Shaping a minibinder against a Jannaschia DUF3572 protein

A lone asparagine stands among the leucines, alanines and valine of a largely oily helix face, with charged residues scattered around the edges. This is the binding site on the target, a DUF3572 domain-containing protein from Jannaschia. The binder is a 90-residue miniprotein that meets it with two helices. All structures and binding outcomes here come from computation, and none has been measured.

Target sequence: MKQDDAEVIALNALAWIAGADLLDTFQSSTGVDRDTIRQAAQDPELLGAVLDFVMMDDDWVQGVCRAQSLRHETFLAARAALPGGQSPHWT

Starting binder sequence: EEEEEEEEEDEELEERIERQIDYVEEMYERLERVLARRAAEARSSGNDDDDLADIIEVILFAIELLLALKERYEIILERVRERRRRRARQ

Predicted structure:
């Protein structure tokens, strides 16, 4: 998966969160403030955290995937392509 | 043959980005309608305290974020279009 594809998928998920009125929940779950959320579109680590947040609830994953016409495996591949999705030192 | 596969991938990515810009614009318009309705309800009911201000602030933040996402989409879209133009000149 190209990096551009993964970034677009994560940006779409963040747009879904904003339209679904989940921004307060995202902020509470992740501990990021609103200034940091404003910068999220420009920060691949935060885009990875967006996908991690969505994966906390199967209904949210279904909502994001339905909105983008994505298969679940494509969504997971996007997470793996962003910072924090691959951990070569995971022992 | 590899250039044909890369061009097909870039064409699909460009189309995906264009669809997402439309999605963000639709969400933006929906949030503006909600904001206008909430403001009208506050003036009619006289409920103008912190609860209403908090709701309006959340909606305004979501609108601001959607506009920032649209700007990012447009940057990536131009990058893809430029890549496709460069390939077409070779």
């Amino acid at each position: 998966m190209k990096q551009d594809d993964a970034e677009v998928i994560a940006l779409n998920a963040l747009a879904w969160i904003a339209g679904a009125d989940l921004l307060d929940t995202f902020q509470s779950s992740t501990g990021v403030d609103r200034d940091t959320i404003r910068q999220a579109a420009q920060d691949p680590e935060l885009l990875g955290a967006v996908l991690d947040f969505v994966m906390m609830d199967d209904d949210w994953v279904q909502g994001v995937c339905r909105a983008q016409s994505l298969r679940h495996e494509t969504f997971l591949a996007a997470r793996a392509a962003l910072p924090g999705g691959q951990s070569p030192h995971w022992t | 043959e590899e250039e044909e596969e890369e061009e097909e991938e870039d064409e699909e990515l460009e189309e995906r980005i264009e669809r997402q810009i439309d999605y963000v614009e639709e969400m933006y318009e929906r949030l503006e309608r909600v904001l206008a309705r909430r403001a009208a309800e506050a003036r009619s009911s006289g409920n103008d305290d912190d609860d209403l201000a908090d709701i309006i602030e959340v909606i305004l933040f979501a609108i601001e974020l959607l506009l920032a996402l649209k700007e990012r989409y447009e940057i990536i879209l131009e990058r893809v279009r430029e890549r496709r133009r460069r390939r077409a000149r070779q």

At the start, the binder's first helix runs past the target's Asp5, Val8 and that asparagine, Asn12. Its second helix covers the target's Leu11, Leu14, Leu23 and Ile37 and pairs charges with Arg34, Arg38, Glu7 and Asp4. Each design below makes one or more swaps in the current lead, the best binder up to that point, and is compared with it.

Design 1. What happens with Q20E, which puts a negative charge on the binder's first helix?

Result: Predicted affinity is about the same, and the starting binder remains the current lead. Glu20 rests against the target's Asn12 and hydrogen-bonds to it, just as Gln20 does. The two side chains have nearly the same shape and both accept hydrogen bonds, which probably makes them interchangeable here. Nearby, the binder's Tyr73 gives up a hydrogen bond to Asn12 and picks up contact with Val8.

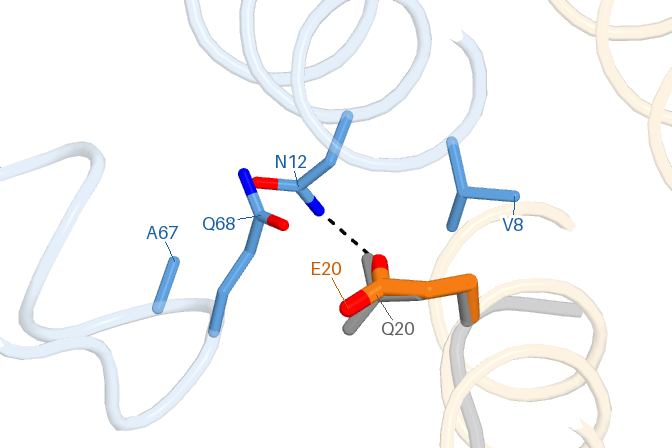
The Q20E swap near the target's Val8 and Asn12, with the old side chain in gray, the new one in orange and target residues in blue. The close-ups each come from a single predicted structure, whose polar contacts are dashed; some don't hold up in repeat predictions, and the text doesn't count them.

Design 2. How does the binder fare with V58R, on its second helix?

Result: A predicted gain, and this design becomes the current lead. Val58 only grazes the target's Asp21, Asp24 and Arg34. Arg58 forms salt bridges with both aspartates and lies against Asp24. A short hydrocarbon has little to offer an acidic patch, so the gain likely comes from a side chain with enough reach and the opposite charge.

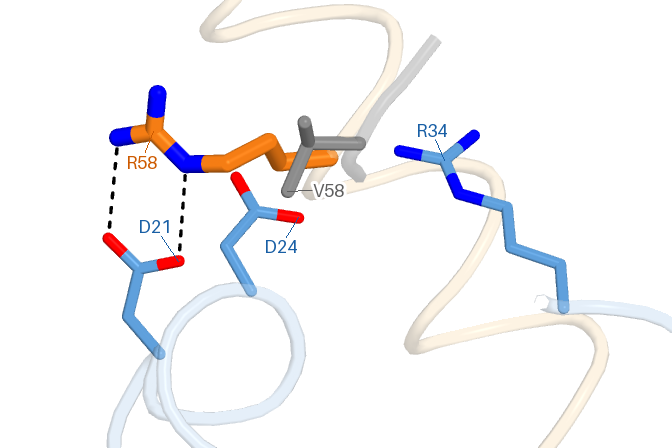
The V58R swap beside the target's Asp21, Asp24 and Arg34.

Design 3. What does Q20L do, placing a hydrocarbon next to the target's Asn12?

Result: The calculation disfavors it, so Gln20 stays. Leu20 still touches Asn12, but the binder's Tyr73 loses both its hydrogen bond and its packing with that residue. Design 1 sheds the same hydrogen bond at no apparent cost, so that alone is a weak explanation. More plausibly, the asparagine's amide suits a polar neighbor, and leucine covers it without being able to bond to it.

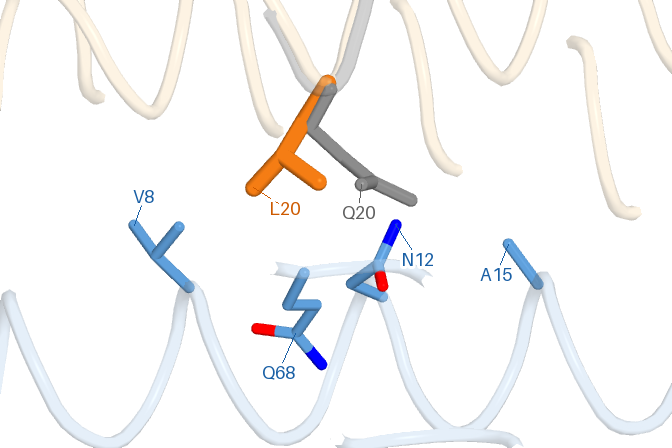
The Q20L swap with the target's Val8, Asn12 and Ala15.

Design 4. What follows from L69V, which shortens a side chain in the middle of the interface?

Result: Predicted affinity increases greatly, and Val69 joins the current lead. Leu69 contacts the target's Leu14, Ala15 and Ala41, whereas Val69 sits on Leu11 and Leu14. The binder's Tyr73 now packs against Val8 and hydrogen-bonds to its backbone. Some polar links disappear: binder Arg58 to target Asp24, Arg72 to the Ala41 backbone, and Tyr73 to Asn12. One reading is that the smaller residue lets the helix settle more comfortably on the hydrophobic face, outweighing those losses.

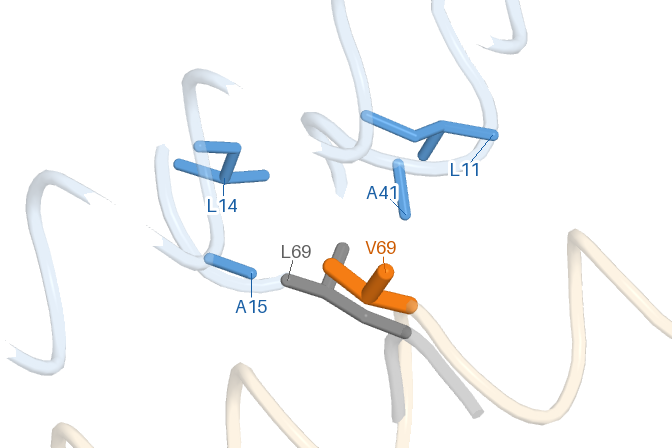
The L69V swap among the target's Leu11, Leu14, Ala15 and Ala41.

Design 5. Does E6Y, near the start of the binder's first helix, make a difference?

Result: The calculation sees essentially no change, and the swap is dropped. Glu6 hardly reaches the target's Lys2, and Tyr6 does no more. With so little contact, neither a charge nor a ring seems to matter.

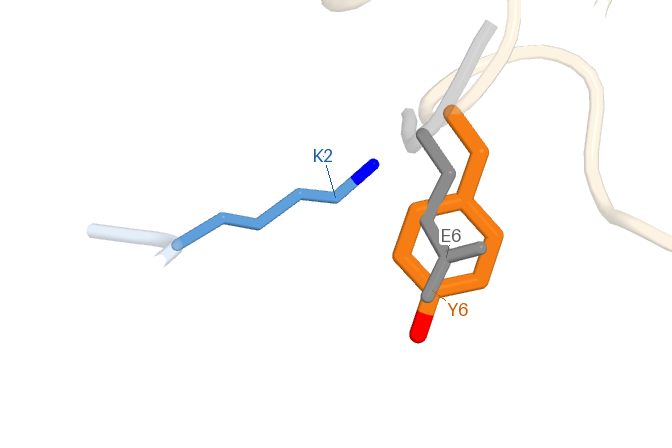
The E6Y swap near the target's Lys2.

Design 6. What is the effect of L65Y, which brings a ring to the target's hydrophobic patch?

Result: The modelled interface deteriorates, and the current lead keeps Leu65. That leucine lies on the target's Leu23 and Ile37. Tyr65 adds Leu14, Ala18 and Phe26, along with a hydrogen bond to the Leu14 backbone, and the binder's Arg58 recovers its salt bridge to Asp24. But the first helix loses ground: binder Leu13, Tyr23 and Met27 part from target Asp5, Ala67 and Gly19, respectively. The ring may be wedging the binder into a different position. Richer contacts at one residue need not improve the whole.

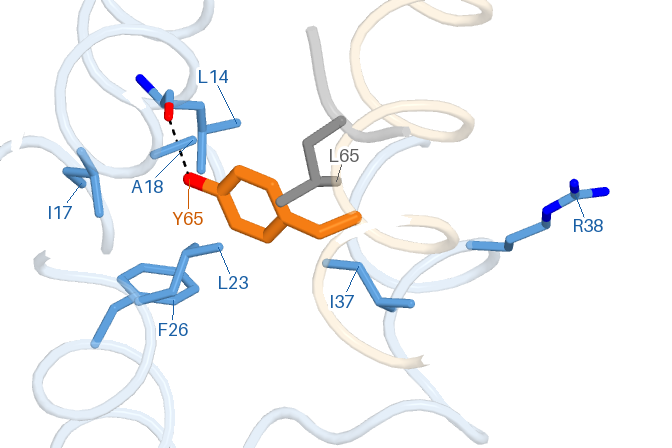
The L65Y swap with the target's Leu14, Ala18, Leu23, Phe26 and Ile37.

Design 7. How do F61L, L66N and A68V perform together on the second helix?

Result: A large predicted loss, and none is kept. Phe61 spans the target's Leu23, Arg34, Ile37 and Arg38, while Leu61 reaches only Leu23 and Arg34. Leu66 covers the target's Ala15 and Ala18, which the polar Asn66 scarcely meets. Val68 makes firmer contact with Arg38 than Ala68 does. Thinner hydrophobic cover at 61 and 66 is a likely cause, although the three swaps cannot be judged separately.

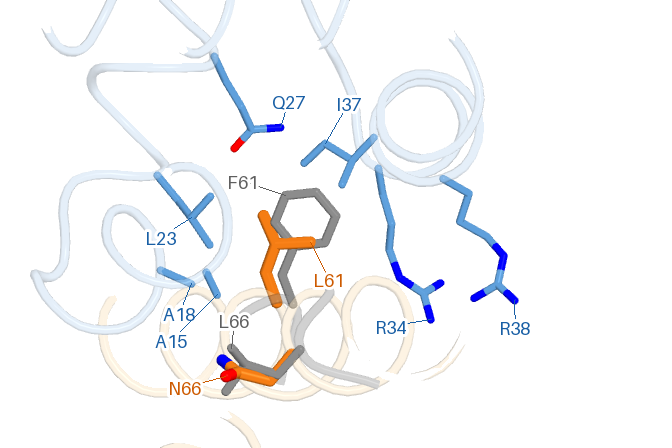
The F61L and L66N swaps facing the target's Ala15, Ala18, Leu23, Arg34, Ile37 and Arg38.

Design 8. What comes of combining R58H, L65W and L66W?

Result: The set is strongly disfavored by the calculation, so the current lead stands. His58 hydrogen-bonds to the target's Asp24 but lacks the salt bridge that Arg58 makes with Asp21. Trp65 spreads beyond Leu23 and Ile37 to Leu14, Ala18 and Phe26, and Trp66 touches the same two alanines as Leu66. The binder's Tyr23 and Met27 again lose target contacts. The resemblance to design 6 suggests crowding, though the missing charge could also contribute.

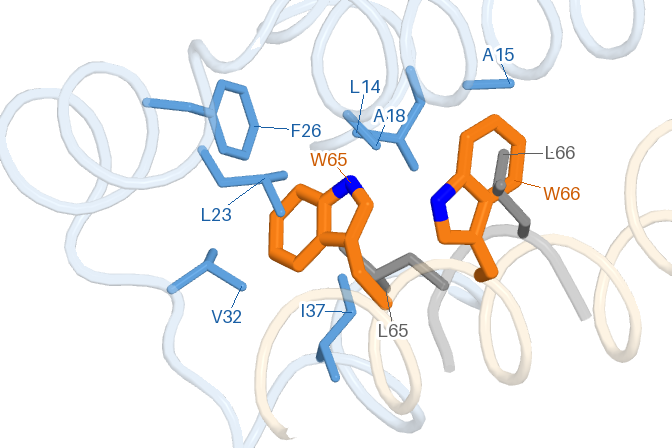
The L65W and L66W swaps with the target's Leu14, Ala15, Ala18, Leu23, Phe26 and Ile37.

Design 9. Where do Y23A, M27I and L65M, spread over both helices, take the binder?

Result: The modelled interface improves, and all three enter the current lead. Met65 keeps the leucine's contacts with the target's Leu23 and Ile37 and adds Leu14. Its flexible, unbranched chain may fit where rigid rings do not. On the first helix, Ala23 gives up the tyrosine's contact with the target's Ala67, and Ile27 only brushes Ala15 and Gly19, where Met27 was well seated. The binder's Arg30 gains a hydrogen bond to the Gly19 backbone, while Phe61 leaves Arg38. The credit belongs to the set, and it shows that the old contacts at 23 and 27 are not always needed.

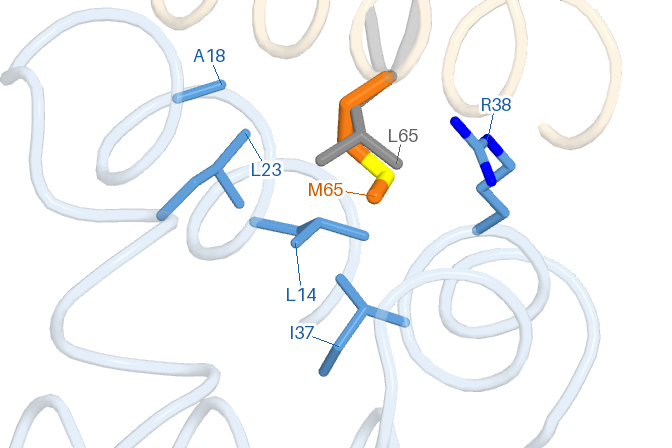
The L65M swap among the target's Leu14, Leu23 and Ile37.

Design 10. What is the outcome of Q20T, A68L and Y73L together?

Result: Predicted affinity increases, making this the current lead. Gln20 just packs against the target's Asn12 in the previous lead, whereas Thr20 hydrogen-bonds to it and also touches Val8. Threonine's hydroxyl and methyl seem suited to that polar and oily pair. Leu68 reaches the target's Arg38, which Ala68 does not, and the binder's Phe61 and Met65 gather on the same arginine. Leu73 keeps the tyrosine's contacts with Val8 and Leu11 without its hydrogen bonds to the target's backbone. Any of the three swaps could be responsible.

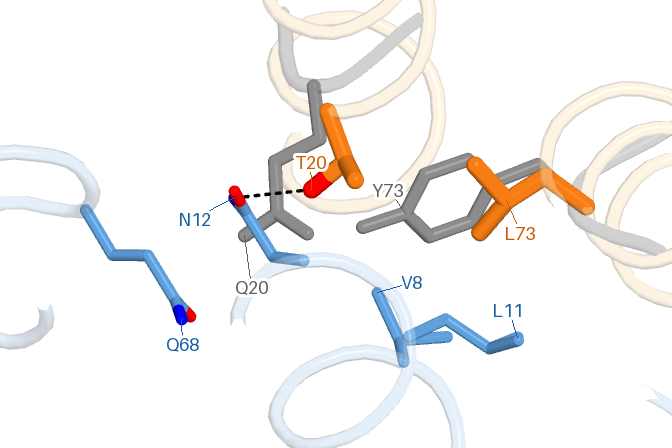
The Y73L and Q20T swaps beside the target's Val8, Leu11 and Asn12.

Design 11. How does the calculation treat L13F, L66F and L73V as a group?

Result: Predicted affinity decreases sharply, and the swaps are discarded. Phe13 adds the target's Val8 to the leucine's contacts with Asp4 and Asp5. Phe66 finds only Ala15 and Ala18, as Leu66 does. Val73 holds on to Leu11 but no longer reaches Val8. The binder's Glu9, Arg16 and Ile27 also lose contacts with the target's Lys2, Val8 and Ala15, respectively. The rings may displace the first helix, or the valine may leave a gap.

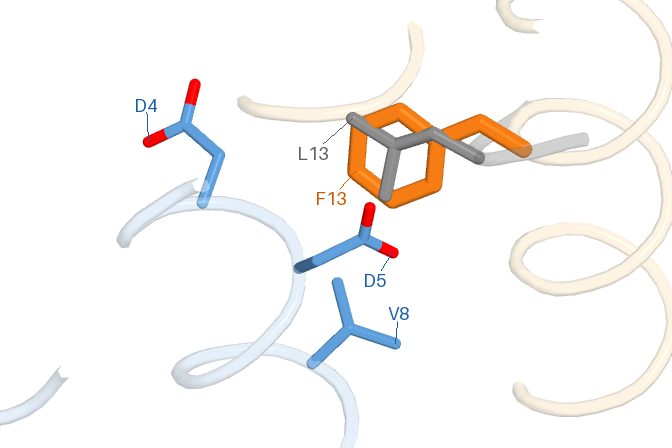
The L13F swap next to the target's Asp4, Asp5 and Val8.

Design 12. What does L73F do as a single swap?

Result: The modelled interface deteriorates markedly, so Leu73 stays. Phe73 retains the target's Val8 and Leu11 and adds Asn12. However, the binder's Arg16 comes away from Val8 and Ile9, and Ile27 from Ala15. Size alone is an incomplete explanation, since earlier leads carry tyrosine here. Phenylalanine may bring the same bulk without a hydrogen-bonding hydroxyl, or the surrounding swaps may have left less room for a ring.

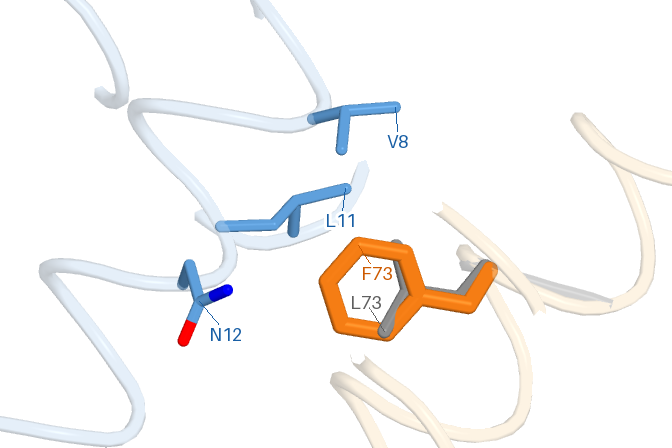
The L73F swap with the target's Val8, Leu11 and Asn12.

Design 13. What happens when E57D shortens an acidic side chain on the second helix?

Result: Predicted affinity holds level, and Glu57 is retained. Both acids form a salt bridge with the target's Arg34. The long, flexible arginine can presumably accommodate either length.

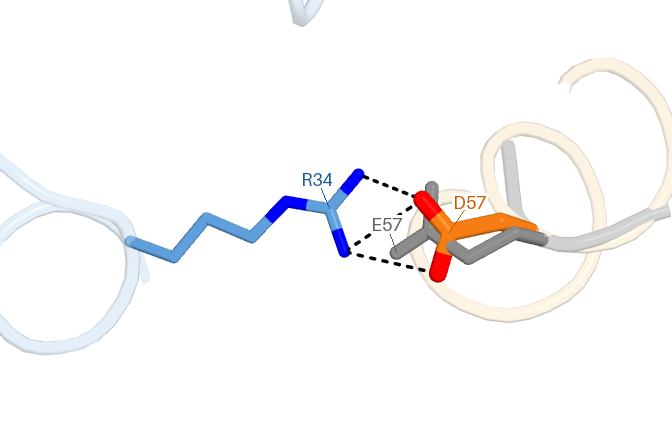
The E57D swap opposite the target's Arg34.

Design 14. What do I17T, A53L and R84I do in combination?

Result: They are neither favored nor disfavored, and the current lead is unchanged. Ile17 rests on the target's Val8, while the smaller Thr17 only skims it. Binder positions 53 and 84 have no lasting contact with the target before or after, so added hydrophobicity there has nothing to cover.

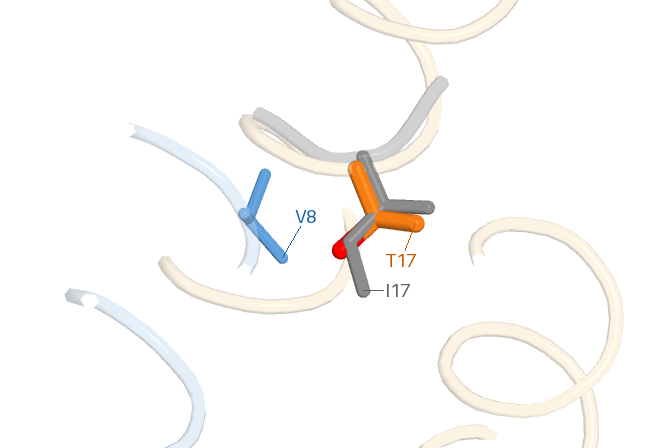
The I17T swap near the target's Val8.

Design 15. And how does I17T behave by itself?

Result: There is no clear predicted gain or loss, and Ile17 stays. Contact with the target's Val8 again fades, and the binder's Arg79 loses its salt bridge to Asp4. Other binder residues, including Thr20, Leu73 and Ile76, also surround Val8, which may explain why the isoleucine can be spared.

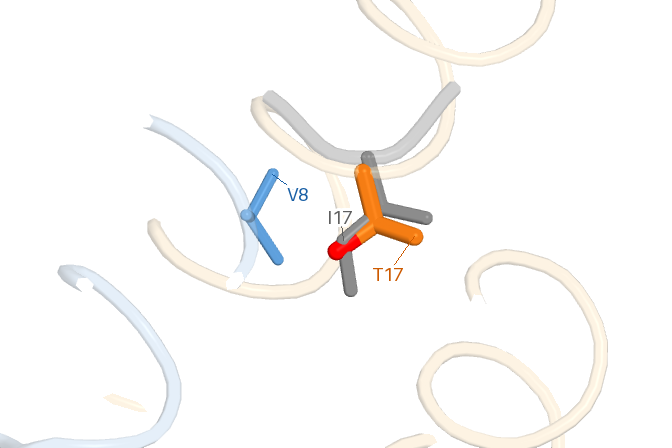
The I17T swap alone, with the target's Val8.

Design 16. Does E3I, at the binder's amino end, have an effect?

Result: The modelled interface is about as good as before, and the swap is not adopted. Neither Glu3 nor Ile3 holds any contact with the target. The salt bridge from binder Arg79 to target Asp4 drops out again with no evident penalty, suggesting that it contributes little.

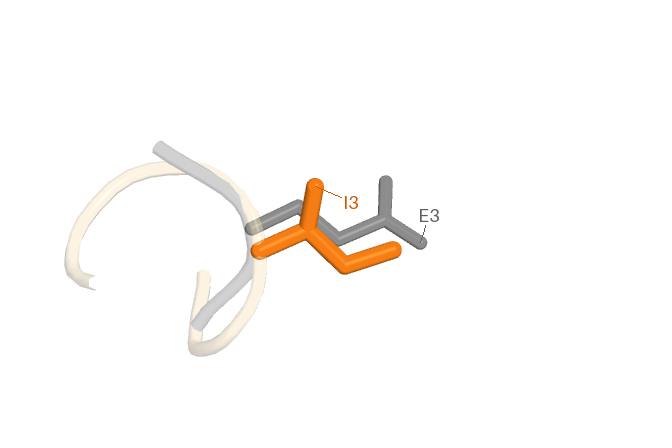
The E3I swap, with no target residue near enough to be drawn.

The best binder overall is design 10, which carries Q20T, Y23A, M27I, V58R, L65M, A68L, L69V and Y73L. It shows a large predicted gain over the start, and its interface is modelled with confidence.

Final binder sequence: EEEEEEEEEDEELEERIERTIDAVEEIYERLERVLARRAAEARSSGNDDDDLADIIERILFAIEMLLLVKERLEIILERVRERRRRRARQ

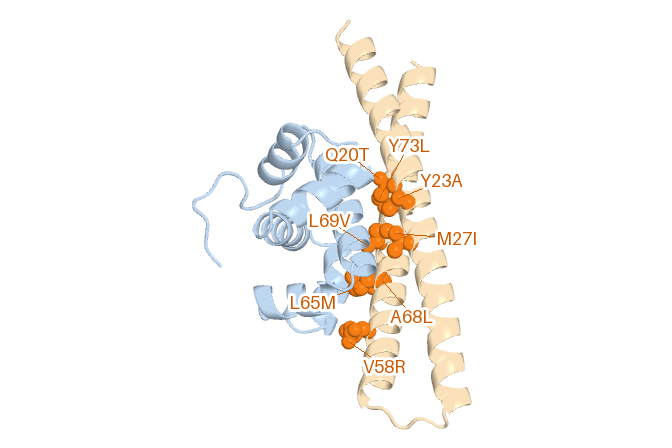
The whole final complex, with the target in pale blue, the binder in pale orange and side chains that differ from the start as orange spheres.

What does this target want from a binder? The predictions favor a closely fitted hydrophobic strip on the second helix: a small valine at 69 against the target's Leu11 and Leu14, leucine at 73 over Val8 and Leu11, and methionine or leucine at 65 on Leu23 and Ile37. On the evidence of grouped swaps, they also favor phenylalanine at 61 across Leu23, Arg34, Ile37 and Arg38, leucine at 66 over Ala15 and Ala18, and leucine at 68 along Arg38.

Around that strip, the calculation favors arginine at 58 facing the target's Asp21 and a polar residue at 20 beside Asn12. Either acid serves at 57 opposite Arg34, and the best design retains the salt bridges from binder Glu64 to target Arg38 and from Arg72 to Glu7. Swaps at 3, 6, 17, 53 and 84 make little predicted difference. The choices to avoid, by these predictions, are leucine at 20, tyrosine at 65 and phenylalanine at 73, with tryptophan at 65 and asparagine or large rings at 66 also suspect.